# Nanobody variants against the toxin RelE

The target is the bacterial addiction module toxin RelE: MSSSRKIPAIFYRNESGSEPVREWLKTLDKADRQTVGEDIAYVQYKWPIGKPRVDHLRGPIWEVRSKIGNRIARVLFAVEESEMILLHAFVKKTQQTNPADIELATKRLKEWINGQSN

The starting nanobody, numbered sequentially like the target: AVQLQASGGGFVQPGGSLRLSCAASGFTFRDDRVGWFRQAPGKEREFVSYIELASGSTYYEDSVKGRFTISRDNSKNTVYLQMNSLRAEDTATYYCAAGPFFGIDYSEDDFKYWGQGTQVTVSS

In silico complex, binder last:
Amino acid sequence: MSSSRKIPAIFYRNESGSEPVREWLKTLDKADRQTVGEDIAYVQYKWPIGKPRVDHLRGPIWEVRSKIGNRIARVLFAVEESEMILLHAFVKKTQQTNPADIELATKRLKEWINGQSN
Amino acid sequence: AVQLQASGGGFVQPGGSLRLSCAASGFTFRDDRVGWFRQAPGKEREFVSYIELASGSTYYEDSVKGRFTISRDNSKNTVYLQMNSLRAEDTATYYCAAGPFFGIDYSEDDFKYWGQGTQVTVSS
Repeated sequence: MSSSRKIPAIFYRNESGSEPVREWLKTLDKADRQTVGEDIAYVQYKWPIGKPRVDHLRGPIWEVRSKIGNRIARVLFAVEESEMILLHAFVKKTQQTNPADIELATKRLKEWINGQSN
Repeated sequence: AVQLQASGGGFVQPGGSLRLSCAASGFTFRDDRVGWFRQAPGKEREFVSYIELASGSTYYEDSVKGRFTISRDNSKNTVYLQMNSLRAEDTATYYCAAGPFFGIDYSEDDFKYWGQGTQVTVSS
């Protein structure tokens, strides 16, 4: 039996071929990477969703949060044409997401959109 | 139930080529990783290659880079492994496997679904 509809996840890739969120995931140990990945997958199956797992940040930018030990991993994403684009990721203890992180994700989304249509 | 069917193995001389196929049923190939592992007699199963179906990105174990090419058919739920310049050390049972996009290491633990193997024998 085919599973229910699930939006695909895509790593943002810059012009040099680097995929920042994938590289960030590689820095996590296996248990933490599994936790983050499962939270991303939850968004893929349940989108659109909100708190407590996902917050809207600004414009098209959303955040999924994962508890990894005593830290919070944050993955910034957008959903474009039914695709979940993974734009930026980081770990901060209890701090809120800084405007600089939101701005970076926004810039990467614009680059991704332009690369799709150019 | 999810099923993976590997096919295309056989006997080939060194320097020859084979093309393996992995066809899936029971789930939608959208953003999964689909790849190949191989196991020679007396050895542990090892990673060969995988492709991310959403992005088309490909990954290869170092010893096969430049000789093997993984690809997908967007309409048939099928992944292929084109094996060129085959060597005796490529002799193994080849298994196709599928797992979630976020499994980024090459270990078997990140692949949830496995097919039956297909034998590749490279011998003069």

All structures and binding outcomes here are computed predictions, not measurements.

## First contacts in the three CDRs

Is binding impaired by F102T?

Prediction: Yes, severely. In the binder's CDR3, F102 rests against Q34 and G37 on a target helix. Glycine has no side chain, so it leaves a flat patch that a ring can cover. Threonine is probably too small to do so, and the variant cannot be placed reliably on the target. F102 stays.

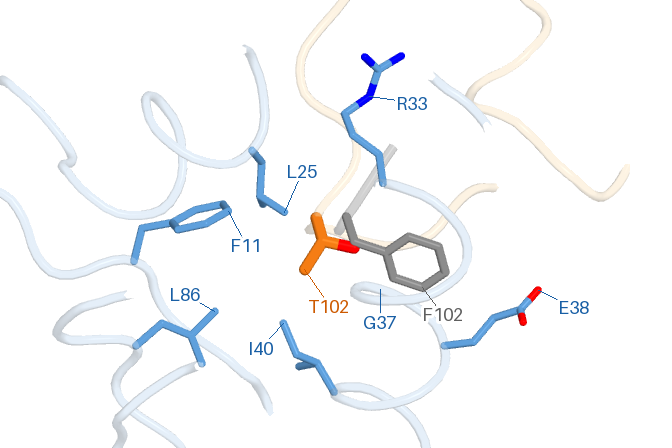
F102T near target R33, G37 and E38, with the old side chain gray, the new one orange and target residues blue. In every panel, a dashed line is a polar contact in that particular model; some don't hold up in repeat predictions, and the text doesn't count them.

A quick check on D31N: gain, loss or wash?

Prediction: A wash. D31 in CDR1 forms a salt bridge with target K6, touches P8, and hydrogen-bonds to Q44 and the A9 backbone. Asparagine gives up the salt bridge but keeps the rest and packs against A9, which suggests the charge is dispensable. The starting design is retained.

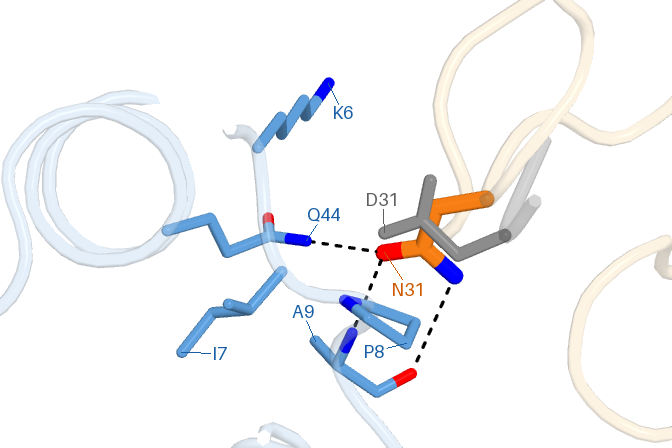
D31N beside target K6, P8, A9 and Q44.

After A54L, does binding go down?

Prediction: Yes, it goes down. A54 in CDR2 only grazes target A9 and I10. Leucine may be too bulky for that gap, although without a trustworthy model of the complex this remains a guess. Alanine stays.

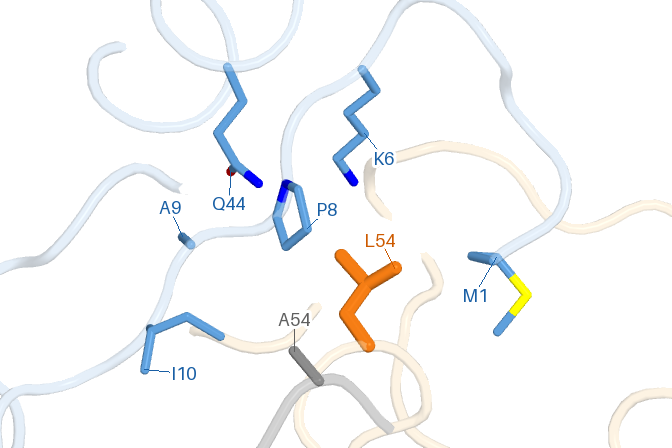
A54L near target P8, A9 and I10.

What does Y59D + F102E + D105Q do to binding?

Prediction: A steep decline. The edits remove the binder's light touch on target R22, its ring over Q34 and G37, and its salt bridge to R33, respectively. No dependable arrangement emerges, and the set is dropped. Losing the ring could be enough, judging by F102T, but the effects cannot be separated.

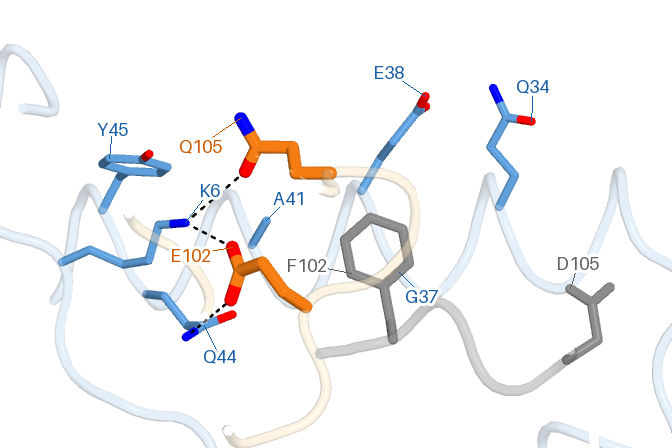
F102E + D105Q, with target Q34, G37, E38 and A41.

Does D109I impair binding?

Prediction: Yes, greatly. D109 in CDR3 hardly reaches target K30, so its direct contact does not explain a loss this large. An acid near lysine may help electrostatically, or aspartate may support the loop's shape. The variant's placement is uncertain, and D109 is kept.

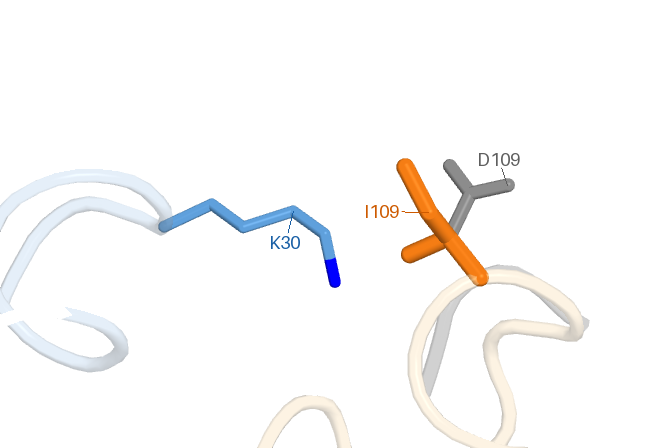
D109I near target K30, with the variant laid onto the earlier design's pose.

Is S57F + F102S + D105R a gain, a loss or a wash?

Prediction: A large loss. Phenylalanine cannot make the hydrogen bond from binder S57 to target R13, serine removes the ring at 102, and arginine puts a positive charge where D105 paired with target R33. Any of these could contribute, and the model settles on no clear complex. None is carried forward.

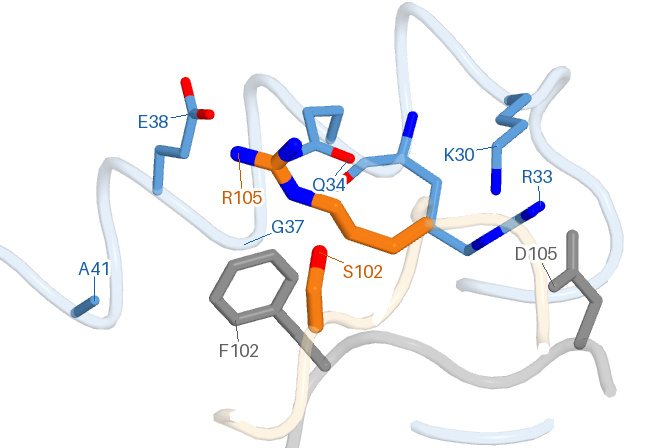
F102S + D105R laid onto the earlier design's pose, near target R33, Q34 and G37.

## CDR3 and CDR1 along the target's helices and strand

Does binding fall after F102Y?

Prediction: No, it rises. Tyrosine keeps an aromatic ring on target G37, though the packing against Q34 drops away. Its hydroxyl makes no evident new hydrogen bond, so the contacts leave the gain unexplained. This variant becomes the best design so far.

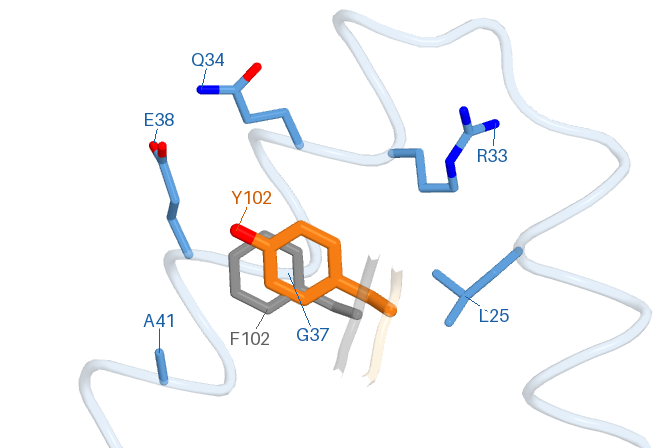
F102Y beside target Q34, G37 and E38.

How would you sum up the effect of G103D?

Prediction: A decline. Neither residue at this CDR3 position keeps steady contact with the target, yet a salt bridge that binder D109 makes to target K30 in the best design so far disappears. Glycine allows backbone shapes that other residues resist, so the edit may distort the loop. G103 stays.

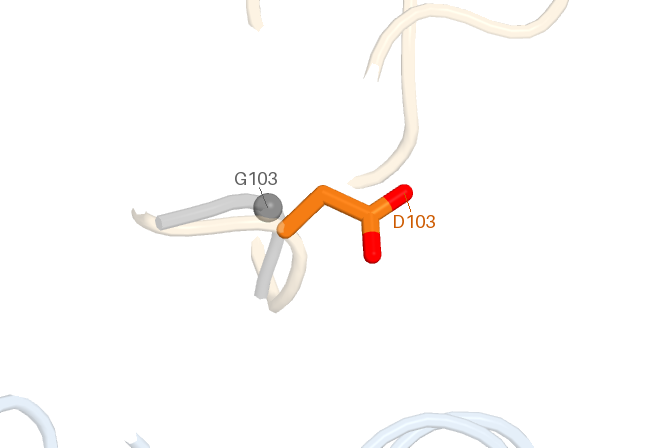
G103D, with no target residue close enough to be drawn.

Is binding weakened by D31K?

Prediction: Yes, drastically. Binder D31 pairs with target K6 and hydrogen-bonds to Q44 and the A9 backbone, whereas the lysine variant finds no convincing fit. Since neutral asparagine is tolerated, the likelier problem is lysine's length or its repulsion of K6, more than the missing acid. The edit is discarded.

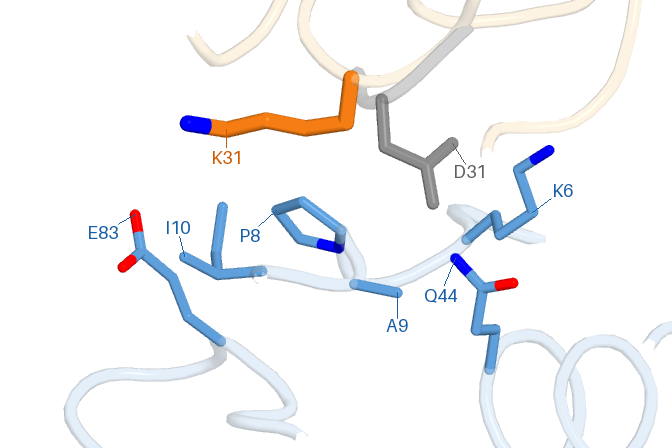
D31K near target K6, P8, A9 and Q44.

Gain, loss or wash for Y102Q?

Prediction: A heavy loss. Glutamine can hydrogen-bond, as tyrosine can, but it lacks a broad ring to lay over target G37. The binder no longer has a well-defined position, and Y102 is retained.

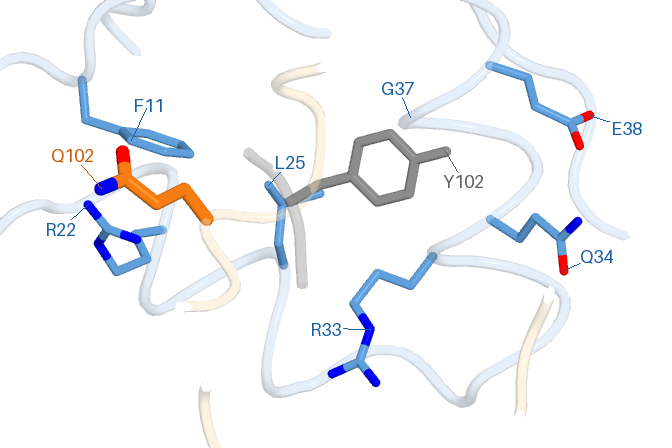
Y102Q near target R33, Q34 and G37.

With Y102R, does binding go down?

Prediction: Yes, a long way. Arginine offers length and bulk, yet it too yields no reliable complex. Size alone apparently cannot replace the ring on target G37, and a positive charge near target K30 and R33 may add a penalty. Tyrosine stays.

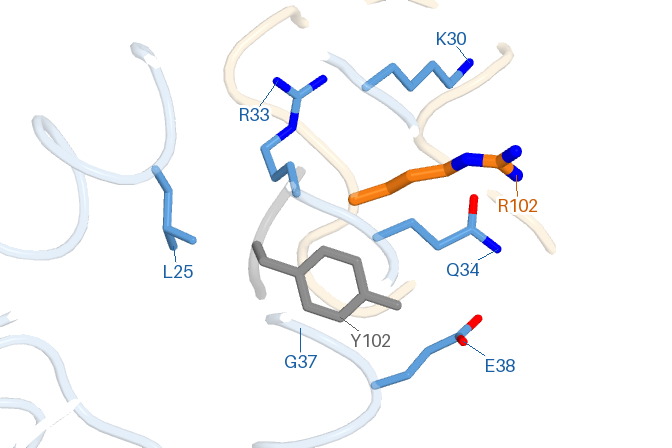
Y102R laid onto the earlier design's pose, near target K30, R33 and G37.

What follows from F101W?

Prediction: Improvement. F101 in CDR3 sits in a hydrophobic patch formed by target A9, F11, I40 and L86, where strands meet a helix. Tryptophan keeps all of that packing and adds a hydrogen bond to target Q44. Its larger ring, with an NH donor, seems suited to a greasy site with a polar rim. W101 joins Y102 in the best design so far.

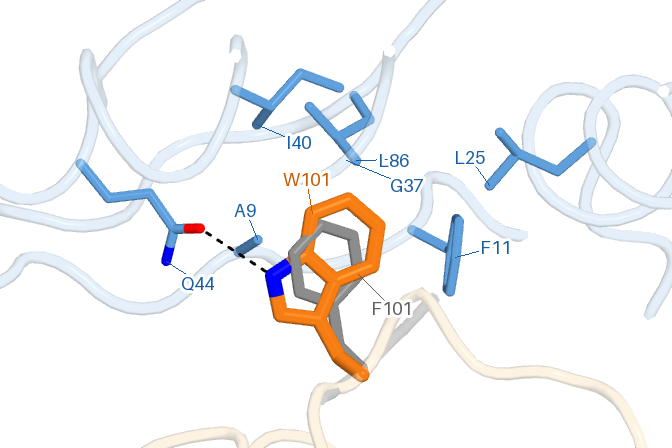
F101W among target A9, F11, I40, Q44 and L86.

## Around the hydrophobic patch

Is binding impaired by R30I + E52Y + I104V?

Prediction: Not at all; it is greatly enhanced. The binder shifts on the target. In CDR1, R30 hydrogen-bonds to the backbone of target K6, while its replacement I30 lies against helix residues A41, Q44 and Y45. In CDR2, E52Y trades a salt bridge with target R22 for packing on F11. In CDR3, V104 keeps isoleucine's contacts with target L25, K26 and R33, adds F11 and R22, and hydrogen-bonds to R22 through its backbone.

Elsewhere, binder F29 settles onto target K6, I7 and P8, as binder D31 lets go of K6, P8 and A9. Broader nonpolar packing plausibly outweighs the lost polar bonds, but no single edit can take the credit. All three are carried forward.

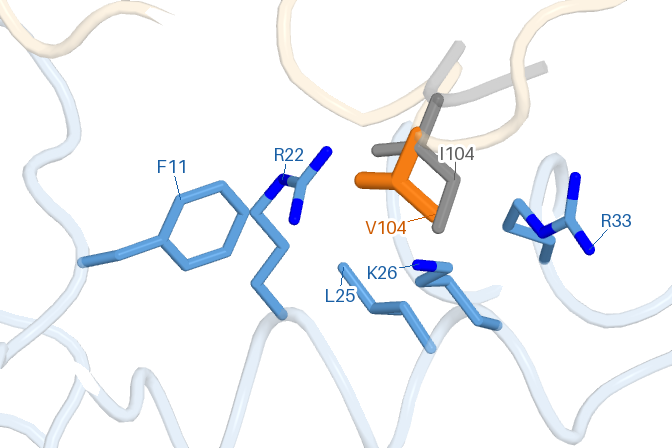
I104V among target F11, R22, L25, K26 and R33.

What about I30Y: gain, loss or wash?

Prediction: A loss. Tyrosine leaves target A41, Q44 and Y45 to lie against K6 and bond to its backbone. Binder F29 loses its hold on the target's K6 to P8 loop, while binder D31 picks up K6, P8 and Q44. This partial return to the earlier arrangement suggests that compact isoleucine fits the helix better. I30 stays.

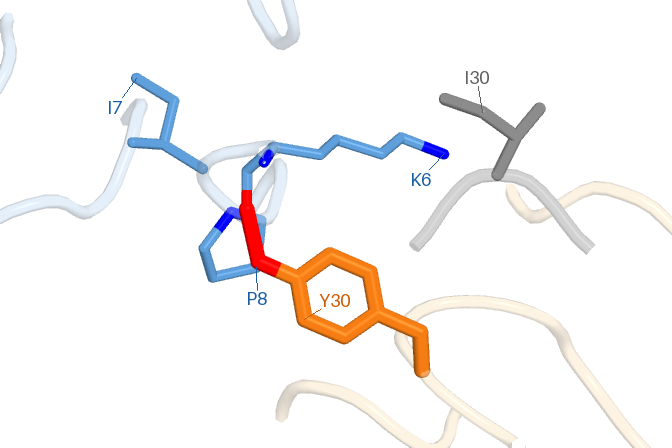
I30Y near target K6, I7 and P8, with the old binder laid onto the new pose.

Does binding drop after S57R + Y59F + D109S?

Prediction: Yes, it drops. Binder S57 only skims target R13 and E19; arginine makes a salt bridge to E19 but presses against the like charge of R13. Binder F59 keeps tyrosine's packing on target R22 and loses both its hydrogen bond and its packing with E19. Binder S109 gains a hydrogen bond to target K30, while V104 loses touch with target F11. The costs seem to exceed the gains, though no edit is isolated, and the set is left behind.

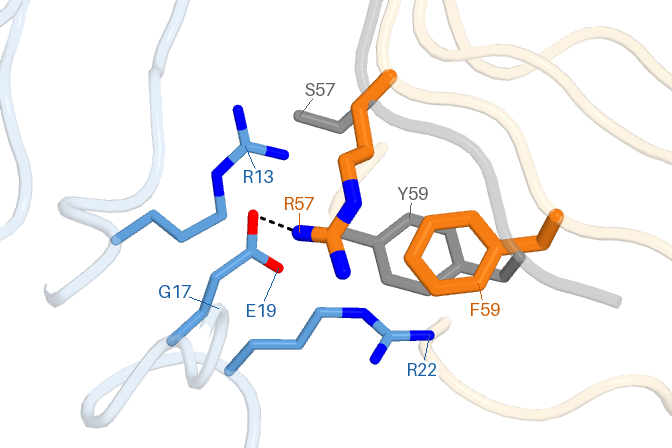
S57R + Y59F beside target R13, E19 and R22.

## The helix face and the edges of the site

What change in binding comes with Y102W?

Prediction: None to speak of. Tryptophan still covers target Q34 and G37, reaches E38 and A41, and hydrogen-bonds to Q34. The added contacts bring no clear benefit, which suggests tyrosine already supplies what this surface needs. Y102 is kept.

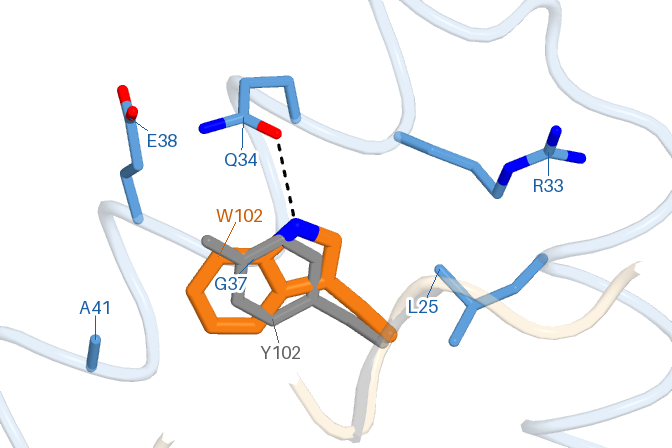
Y102W against target Q34, G37, E38 and A41.

Does Y102A + V104I + D110E impair binding?

Prediction: Yes, severely. Alanine strips the ring from target Q34 and G37, isoleucine enlarges the binder's closely surrounded V104, and glutamate lengthens an acid that now pairs with target R33. The resulting complex is too uncertain to interpret. Ring loss fits the earlier results at 102, but the other edits may contribute, and none is kept.

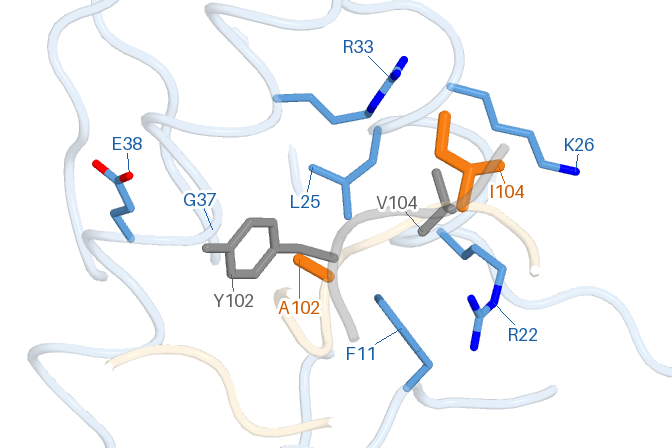
Y102A + V104I near target F11, L25, R33 and G37.

Is F29W + Y50F + D105E a gain, a loss or a wash?

Prediction: A wash. Binder W29 loses phenylalanine's packing on target K6, I7 and P8, and F50 lacks the hydroxyl that bonded to target R22. Binder E105 preserves the salt bridge to target R33. In CDR1, I30 moves from the target helix to K6, and D31 regains K6 and P8, perhaps offsetting the losses. These edits are not adopted.

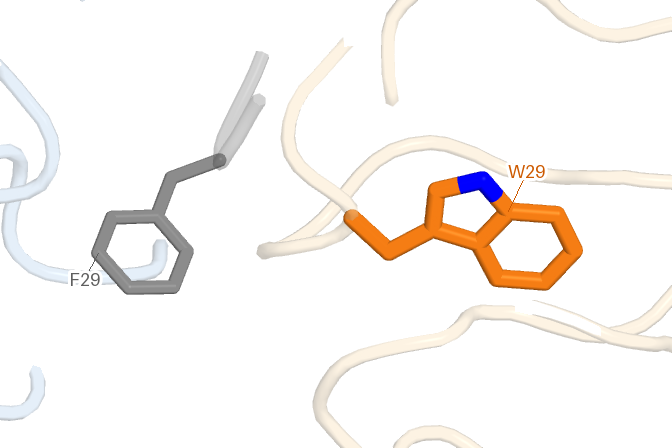
F29W, with the old binder laid onto the new pose and no target residue close enough to be drawn.

## The whole interface

The best design overall carries R30I + E52Y + F101W + F102Y + I104V and is predicted to bind far better than the start, with a confidently modelled interface.

Its sequence: AVQLQASGGGFVQPGGSLRLSCAASGFTFIDDRVGWFRQAPGKEREFVSYIYLASGSTYYEDSVKGRFTISRDNSKNTVYLQMNSLRAEDTATYYCAAGPWYGVDYSEDDFKYWGQGTQVTVSS

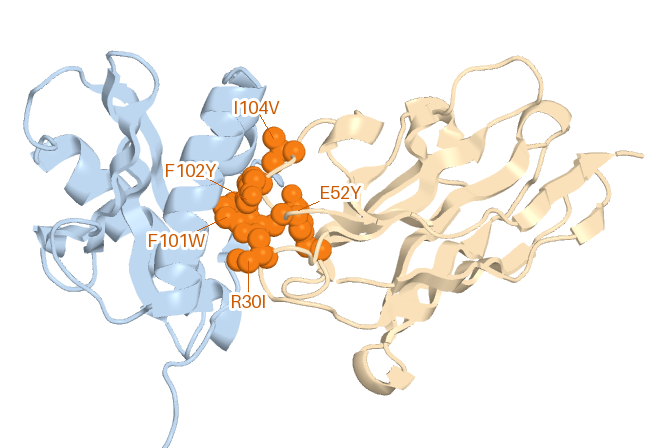
The final complex, with the target pale blue, the binder pale orange and side chains that differ from the start as orange spheres.

So what does RelE want from a binder? The predictions favor neighboring aromatic residues in CDR3. Tryptophan at 101 covers target A9, F11, I40 and L86 and bonds to Q44. At 102, over target G37, tyrosine does better than phenylalanine, and tryptophan does about as well as tyrosine.

Around that core, they favor I30, Y52 and V104 as a group, packing against the target's A41 to Y45 stretch, F11, and the surface around R22 and L25. The favored design also keeps acids at binder 105 and 110 facing target R33, and tyrosine at 59 bonded to target E19, though none of these is tested alone.

Above all, the predictions argue against losing the ring at binder 102. They also disfavor lysine at 31, tyrosine at 30 and leucine at 54, and they warn against assuming that G103 and D109 are free to change because they make little contact.